A nanobody against an Erwiniaceae helix-turn-helix type 11 domain-containing protein

The starting design is a nanobody (VHH) modelled against a helix-turn-helix type 11 domain-containing protein from Erwiniaceae.

Target: MLDKTAQDILALALNAPGSLLSAAGVSQRLSLSDNTARSRLKTLASRGLLRALKDGRGLVYQAPASVAKLKQWMGVQG

Starting nanobody: QVQLVETGGGLVQAGGSLRLSCAASGRTSGINIMAWFRQAPGTEREFVALIFYLGSAVYADSVKGRFVISRDNDKNMAYLQMNSLKSEDTAIYYCGALVAEDEDSDDFDNHYDYWGQGTQVTVSS

Here is the predicted structure of the unmutated complex.
Amino acid sequence: MLDKTAQDILALALNAPGSLLSAAGVSQRLSLSDNTARSRLKTLASRGLLRALKDGRGLVYQAPASVAKLKQWMGVQG
Amino acid sequence: QVQLVETGGGLVQAGGSLRLSCAASGRTSGINIMAWFRQAPGTEREFVALIFYLGSAVYADSVKGRFVISRDNDKNMAYLQMNSLKSEDTAIYYCGALVAEDEDSDDFDNHYDYWGQGTQVTVSS
């Protein structure tokens, strides 16, 4: 089961579908340490709840297509 | 299997407030997400809010700042506090739940979805 911080990060991703999240961006928006943001993003990605992508500056994350039921529920928003 | 029952709907004047409740019964240990949707006559069912097990919430833009979703996991309840109601909020409100086949599963694509029968909310001017 995901902790509260991980659920907050997943909710952040789901509120802005298609947006790329960096550890620094999550750290700023949720007032987390950089280490906490990195740890939770890694956990979410390892569980398939976010997709990790490597750009030229490091790792970024987005909600993947495999979260389709949640997106279907929330797709009513878009 | 899970049964969901909504209560708290009714008639309220614009600008008023109303609190909806959703009671879950049955195999409730795997309820990862509870949600509210609404449907006005002649429209498609529309997402209102959802809440994760530990309280993180997601809202539709049309209700942000006016509605608050919450849950009580010990009672298997979800709530929707609706403030500053507008005529556009008039709808049947449905409670939904995503239930894991395995209690610890985070694979939401393999969750079962359940729905309540709905409760009518009518906002008069």
């Amino acid at each position: 089961m995901l902790d509260k911080t991980a659920q907050d990060i997943l909710a952040l991703a789901l509120n802005a579908p298609g947006s790329l999240l960096s550890a620094a961006g999550v750290s700023q928006r949720l007032s987390l340490s950089d280490n906490t943001a990195r740890s939770r993003l890694k956990t979410l990605a390892s569980r398939g709840l976010l997709r990790a992508l490597k750009d030229g500056r490091g790792l970024v994350y987005q909600a993947p297509a495999s979260v389709a039921k949640l997106k279907q529920w929330m797709g009513v928003q878009g | 299997q899970v049964q969901l029952v909504e209560t708290g709907g009714g008639l309220v004047q614009a600008g008023g407030s109303l609190r909806l409740s959703c009671a879950a019964s049955g195999r409730t240990s795997g309820i990862n997400i509870m949600a509210w949707f609404r449907q006005a006559p002649g429209t498609e069912r529309e997402f209102v809010a959802l809440i994760f097990y530990l309280g993180s919430a997601v809202y539709a833009d049309s209700v942000k700042g006016r509605f608050v979703i919450s849950r009580d996991n010990d009672k298997n309840m979800a709530y929707l506090q609706m403030n500053s109601l507008k005529s556009e909020d008039t709808a049947i409100y449905y409670c939904g739940a995503l239930v894991a086949e395995d209690e610890d599963s985070d694979d939401f694509d393999n969750h079962y979805d359940y729905w309540g029968q709905g409760t009518q909310v009518t906002v008069s001017s």

Numbering is sequential along each chain, not by an antibody scheme. All structures here, and all verdicts on whether a mutation helps, harms or leaves binding alone, come from computation rather than measurement.

The binder's CDR2 lies along the target's N-terminal helix, from Lys4 to Asn15. Its framework aromatics Phe37, Phe47 and Trp115 meet target Trp73 and Met74 on a C-terminal helix, while CDR3 reaches target Leu2, Arg47, Leu49 and the stretch from Val67 to Trp73. Each design is compared with its parent, the best design so far, which stays in place unless beaten.

1. S56Q with D109I is predicted to bind far worse. In the parent, binder Ser56 hydrogen-bonds to target Asp8, and binder Asp109 to the backbone of target Ala68 and Lys69. Glutamine may be too long for the first job, and isoleucine's side chain cannot do the second. The variant has no reliable pose, so these reasons are inferences.

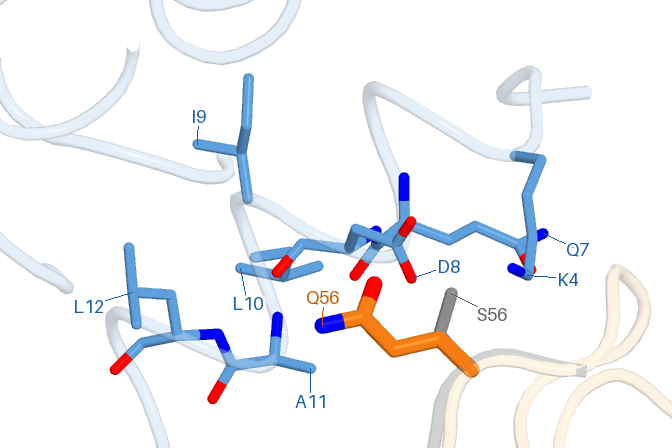
S56Q overlaid on the parent's pose near target Gln7 and Asp8, with the old side chain gray, the new one orange and target residues blue. Here and below, any dashes link polar atoms that lie close in one sampled model; some don't hold up in repeat predictions, and the text doesn't count them.

2. L50D and V58I together are predicted to be strongly deleterious. Binder Leu50 and Val58 both rest against target Met74, and Val58 also meets target Ala11 and Asn15. Aspartate would put a charge against methionine and isoleucine might crowd the helix, but no dependable model shows which matters.

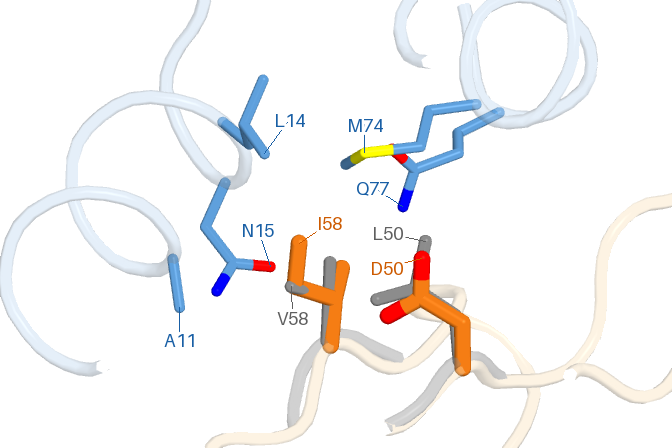
L50D and V58I on the parent's pose, by target Ala11, Asn15 and Met74.

3. Combining F52R, S56N and D109S gives much weaker predicted binding and an uncertain placement. Binder Phe52 covers target Gln7, Leu10, Ala11 and Leu14, a mostly nonpolar patch that should suit arginine poorly. The other mutations may also disturb hydrogen bonds to target Asp8, Ala68 and Lys69.

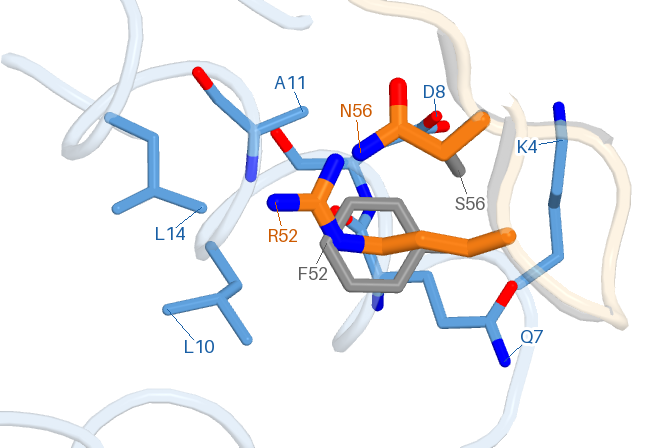
F52R and S56N on the parent's pose, by target Gln7, Asp8 and Leu10.

4. F52Y, L98A and D109E are predicted to bind much worse, with no settled pose. Tyrosine brings a hydroxyl toward the patch around target Leu10, alanine removes most of the side chain that meets target Lys69 and Trp73, and glutamate lengthens the reach of binder residue 109. Any of these could be responsible.

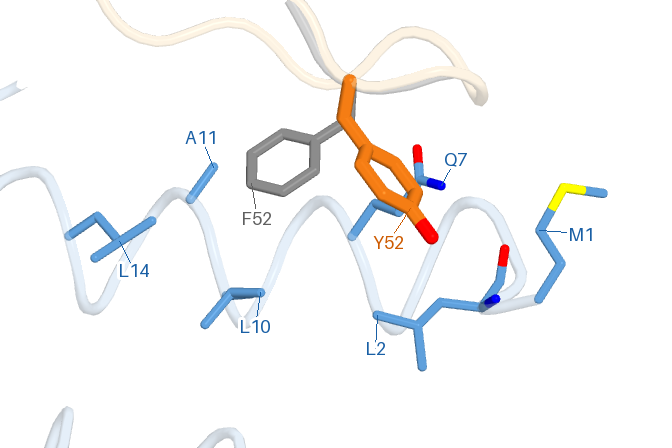
F52Y on the parent's pose, facing target Leu10, Ala11 and Leu14.

5. For L50Y with Y112F, the prediction is heavily deleterious. Binder Tyr112 only grazes target Lys69, so a bulky ring replacing binder Leu50 beside target Met74 is the likelier problem. The variant cannot be placed well enough to check.

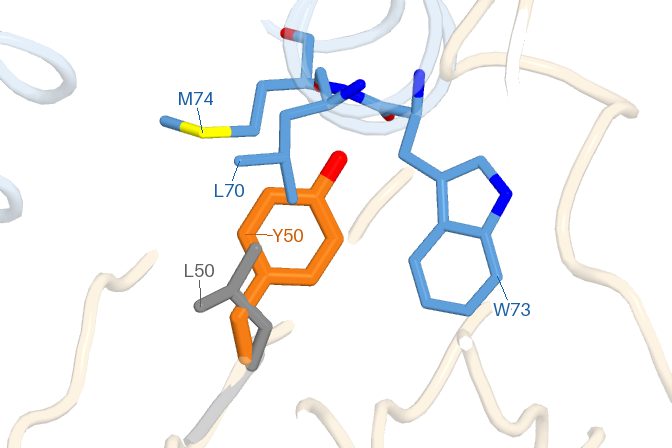
L50Y on the parent's pose, near target Leu70, Trp73 and Met74.

6. S56H plus D109Y is predicted to bind far more weakly. Both put rings where short polar side chains bond to the target, at Asp8 and at the Ala68–Lys69 backbone. They may not fit, though no trustworthy pose emerges.

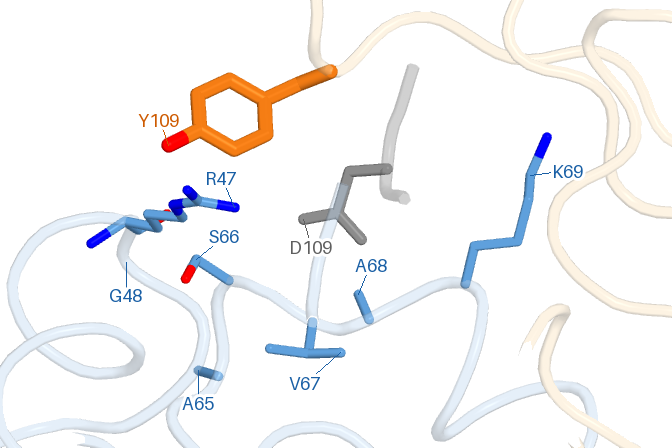
D109Y on the parent's pose, beside target Val67, Ala68 and Lys69.

7. S56Y, V58L and D106E are predicted to be very deleterious as a set. The first two add bulk against the target's N-terminal helix. The third keeps the charge that pairs binder Asp106 with target Arg47, but extends it. With the binding mode unresolved, crowding is only a guess.

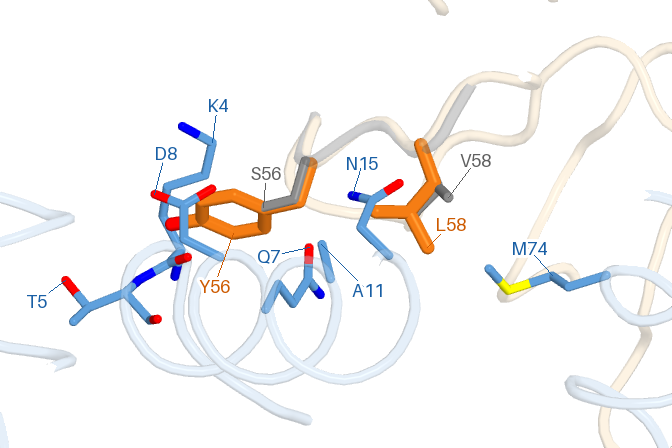
S56Y and V58L on the parent's pose, along target Asp8, Ala11 and Asn15.

8. Pairing S56Y with V58I also leaves predicted binding far worse and the pose doubtful. Binder Asp106 is intact here, so CDR2 mutations suffice for a large loss. There may be little spare room over target Asp8 and Ala11.

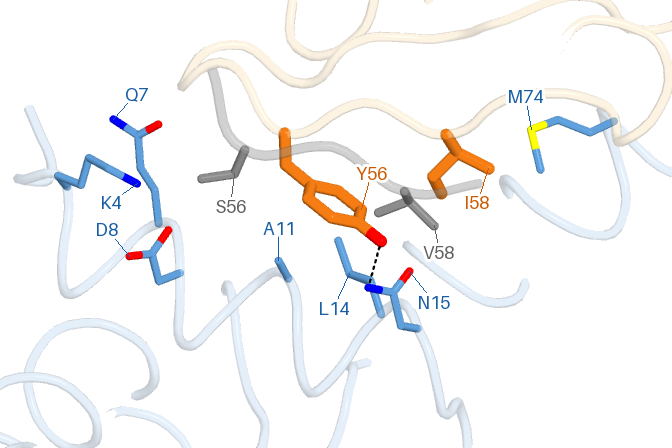
S56Y and V58I with target Asp8, Ala11 and Asn15.

9. L50W, F108W and Y112E are predicted to bind worse, a plain loss but smaller than the preceding ones. Tryptophan enlarges both the binder's contact with target Met74 and the ring that meets target Leu49 and Leu70. Glutamate could in principle pair with target Lys69, but the model is too uncertain to tell.

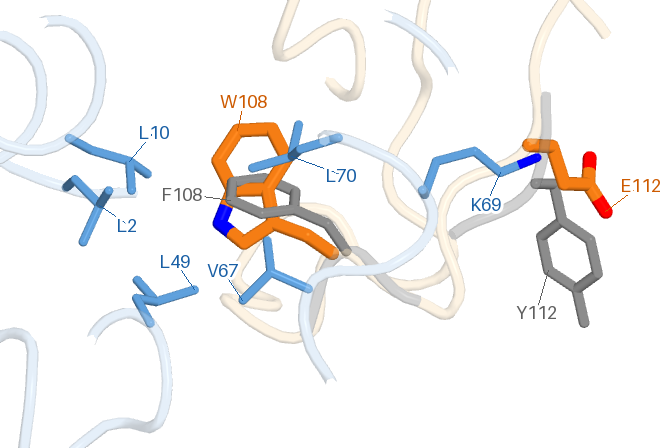
F108W and Y112E near target Leu49, Lys69 and Leu70.

10. With F52Y, L54D and D113W, predicted binding falls sharply and no clear pose remains. Tryptophan cannot keep binder Asp113's salt bridge to target Lys69, and aspartate at 54 may be repelled by target Asp3. This is also another loss involving tyrosine at 52.

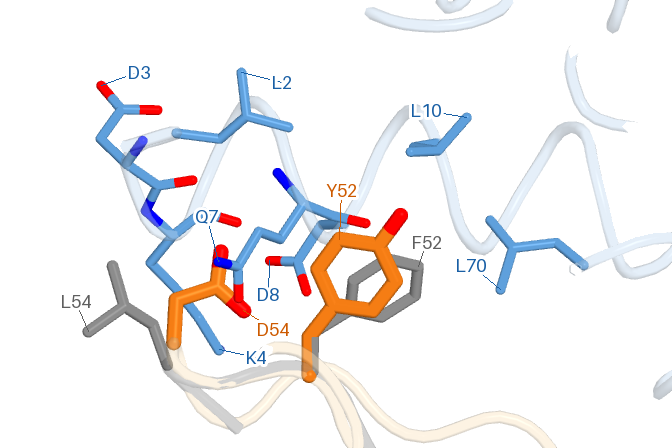
F52Y and L54D on the parent's pose, by target Asp3, Gln7 and Leu10.

11. L54Y with A57G is predicted to be beneficial, and becomes the parent. Binder Tyr54 keeps leucine's contacts with target Asp3, Lys4 and Gln7, including the backbone hydrogen bond to Gln7. Where binder Ala57 only brushed the helix, the Gly57 backbone bonds to target Asn15, and the binder's Tyr53 backbone gains a bond to target Gln7. Binder Ser56 loses its packing and its bond to the backbone of target Asp8. Glycine may let the loop settle differently, though neither mutation is tested alone.

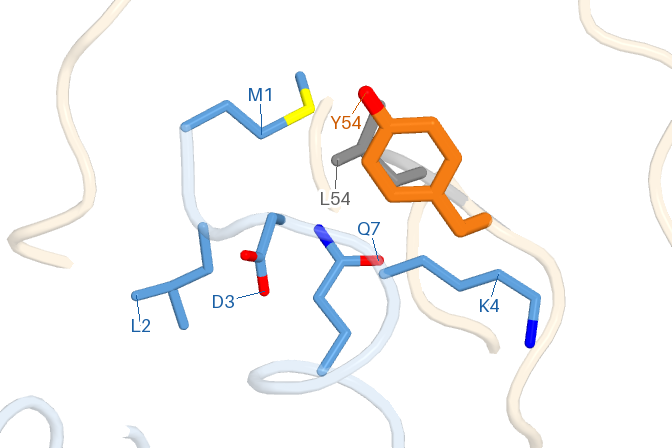
L54Y beside target Asp3, Lys4 and Gln7.

12. F52I, Y54W and V58R are predicted to bind far worse than this new parent. Isoleucine gives up the flat ring over target Leu10, tryptophan adds bulk by target Lys4, and arginine brings a long, charged chain to target Ala11 and Leu14. Without a credible pose, their effects cannot be separated.

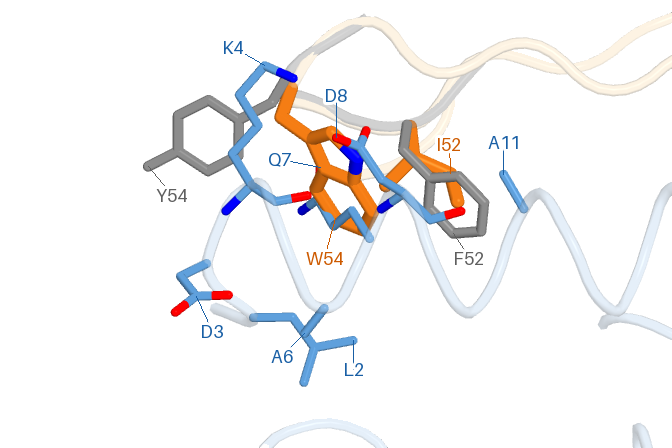
F52I and Y54W on the parent's pose, near target Lys4, Gln7 and Ala11.

13. Y54A with A100P is predicted to be severely deleterious, and the placement is unreliable. Alanine removes the ring lying against target Asp3, Lys4 and Gln7. Binder Ala100 has no steady target contact, but proline restricts the backbone and could reshape CDR3.

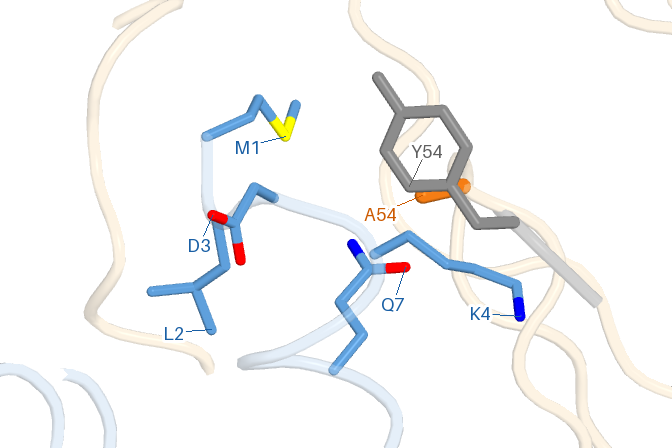
Y54A with target Asp3, Lys4 and Gln7.

14. G30R, N32H and H111Y together are predicted to bind better, and all are carried forward. Binder His32 lies against target Met1, which asparagine hardly reached, and binder Phe108 gains contact with target Leu10. Neither Arg30 nor Tyr111 of the binder holds a steady target contact; the backbone bond from residue 111 to target Lys69 is gone, as is binder Asp113's packing against target Trp73. The new nonpolar contacts may outweigh these losses, but they explain the gain only partly.

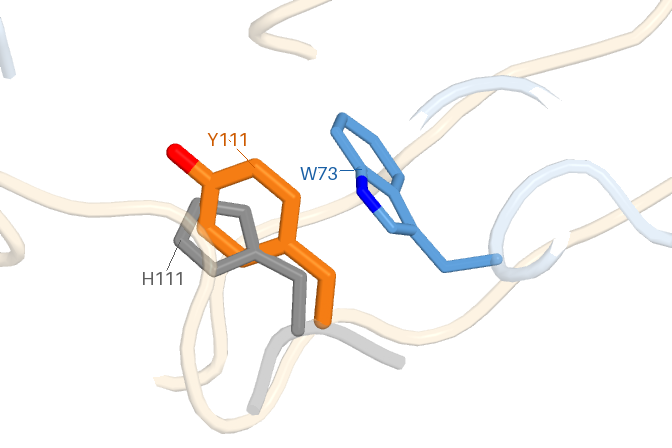
H111Y with target Trp73.

15. Y54A with Y112K is predicted to bind worse. Binder Ala54 keeps target Lys4 and the backbone bond to target Gln7, but loses tyrosine's packing against Met1, Asp3 and Gln7. Binder Tyr53 also loses its bond to target Gln7. Binder residue 112 has no steady contact before or after, so the thinner CDR2 interface may be the cost, although an indirect effect of lysine is possible.

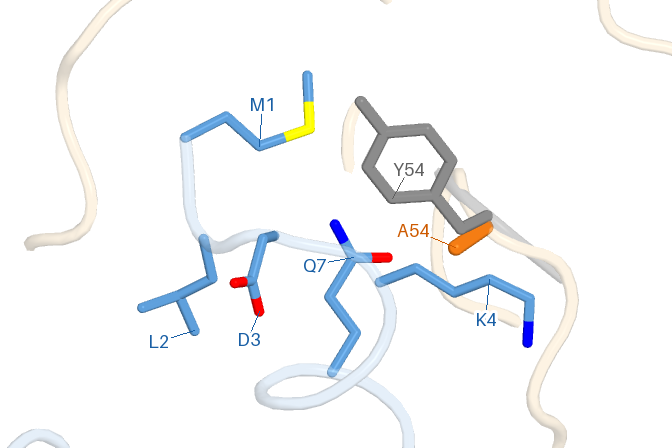
Y54A near target Met1, Asp3, Lys4 and Gln7.

16. Y54A, D104W and D113S are predicted to be beneficial, and this design takes over as parent. Binder Ala54 sheds the same contacts as in design 15, so its effect apparently depends on what accompanies it. Binder Ser113 touches target Met74 and hydrogen-bonds to its backbone, where aspartate only skimmed target Trp73. Binder Arg30 now meets target Met1, and binder His32 contacts target Leu2 and bonds to its backbone. Binder Trp104, like the aspartate before it, scarcely reaches target Met1. The binder's Leu50 and Phe108 lose target Met74 and Leu70, respectively. Better grip near both ends of the target plausibly compensates, but no single mutation can be credited.

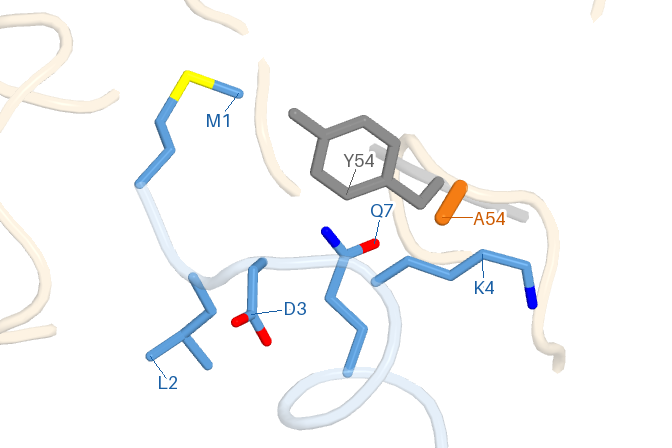
Y54A alongside target Met1, Leu2, Lys4 and Gln7.

17. F52V, S105E and F108L give far poorer predicted binding and no convincing pose. Two binder rings give way to smaller side chains: Phe52 over target Leu10, Ala11 and Leu14, and Phe108 among target Leu2, Leu10, Leu49 and Trp73. That probably leaves nonpolar surface uncovered. Binder Ser105 bonds to target Met1 through its backbone, which glutamate could in principle preserve.

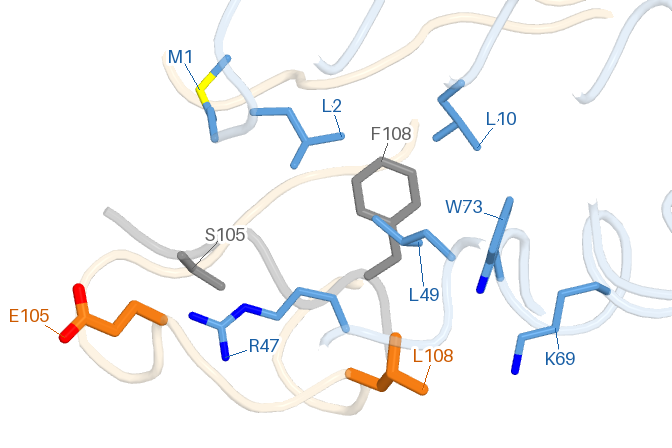
F108L and S105E on the parent's pose, near target Met1, Leu2, Leu10 and Trp73.

18. A54N, S56Q and G96N are predicted to be highly deleterious. All enlarge small binder residues: Ala54 by target Lys4, Ser56 bonded to target Asp8, and Gly96 at the edge of target Met74. The pose is indeterminate, but the result fits the earlier losses whenever Ser56 is replaced.

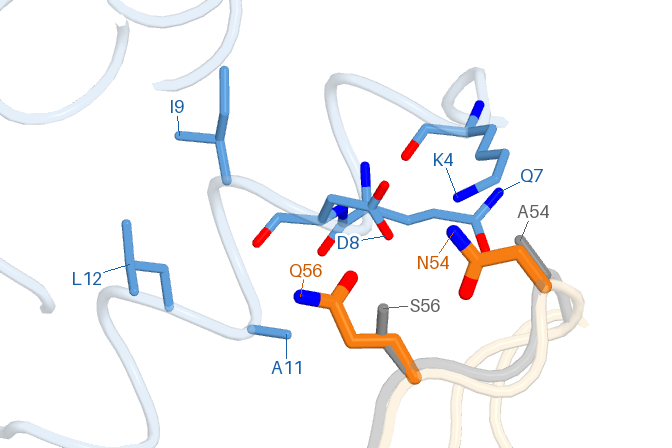
A54N and S56Q on the parent's pose, by target Lys4, Gln7 and Asp8.

19. H32W, A54T and L98W are predicted to bind much worse. Tryptophan may fit neither binder His32's place among target Met1, Leu2 and Gln7 nor binder Leu98's against target Trp73 and Met74. Threonine adds a branch near target Lys4. The complex is too poorly defined to single out a cause.

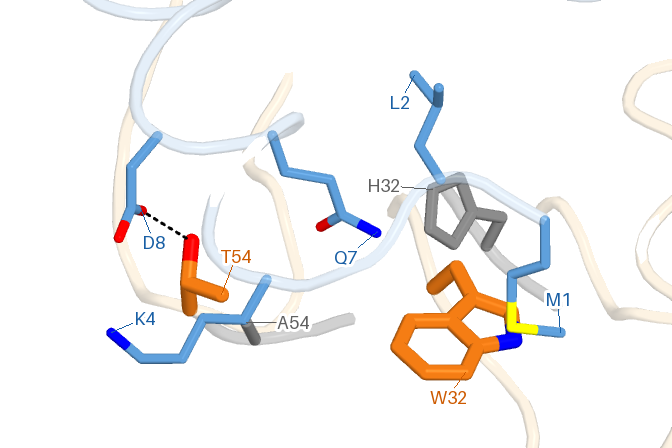
H32W and A54T with target Met1, Leu2, Lys4 and Gln7.

Design 16 is the best overall, and is predicted to bind far better than the start, with moderate confidence in its interface. It carries G30R, N32H, L54A, A57G, D104W, H111Y and D113S.

Final nanobody: QVQLVETGGGLVQAGGSLRLSCAASGRTSRIHIMAWFRQAPGTEREFVALIFYAGSGVYADSVKGRFVISRDNDKNMAYLQMNSLKSEDTAIYYCGALVAEDEWSDDFDNYYSYWGQGTQVTVSS

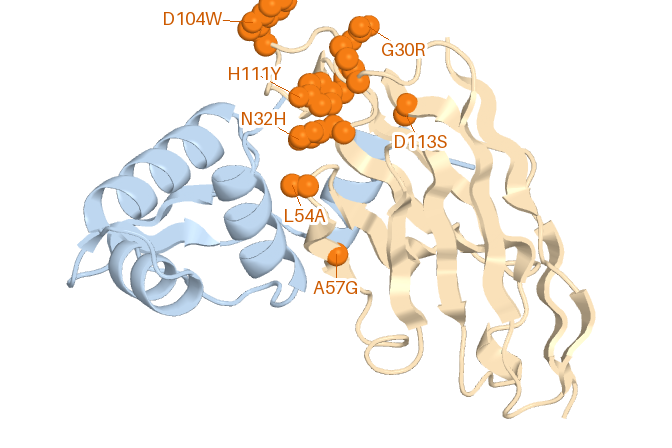
The final complex, with the target pale blue, the binder pale orange and side chains that differ from the start as orange spheres.

Along the target's N-terminal helix, the predictions favor phenylalanine at binder position 52 over target Leu10, Ala11 and Leu14, a small serine at 56 bonding to target Asp8, and a compact valine at 58. Glycine at 57 accompanies a backbone bond to target Asn15. Position 54 bonds to target Gln7 through its backbone, and either tyrosine or alanine can serve, depending on the other mutations.

Around target Met1 and Leu2, the favored binder has His32, Arg30 and backbone hydrogen bonds from CDR3. Its Asp106 pairs with target Arg47, and its Phe108 sits among target Leu2, Leu10, Leu49 and Trp73. Toward the target's C-terminus, binder Phe37, Phe47, Leu98 and Trp115 cover target Leu70, Trp73, Met74 and Val76. A small polar Ser113 bonds to the target's Met74 backbone, and binder Glu44 pairs with target Lys71.

The predictions argue against enlarging binder residues 56 and 58, and against replacing Phe52 or Phe108. Every design that alters binder Leu50 or Asp109 also fares worse, although neither is a main contact in the final model. Since mutations always come in groups, these are patterns across designs rather than proven effects of single residues.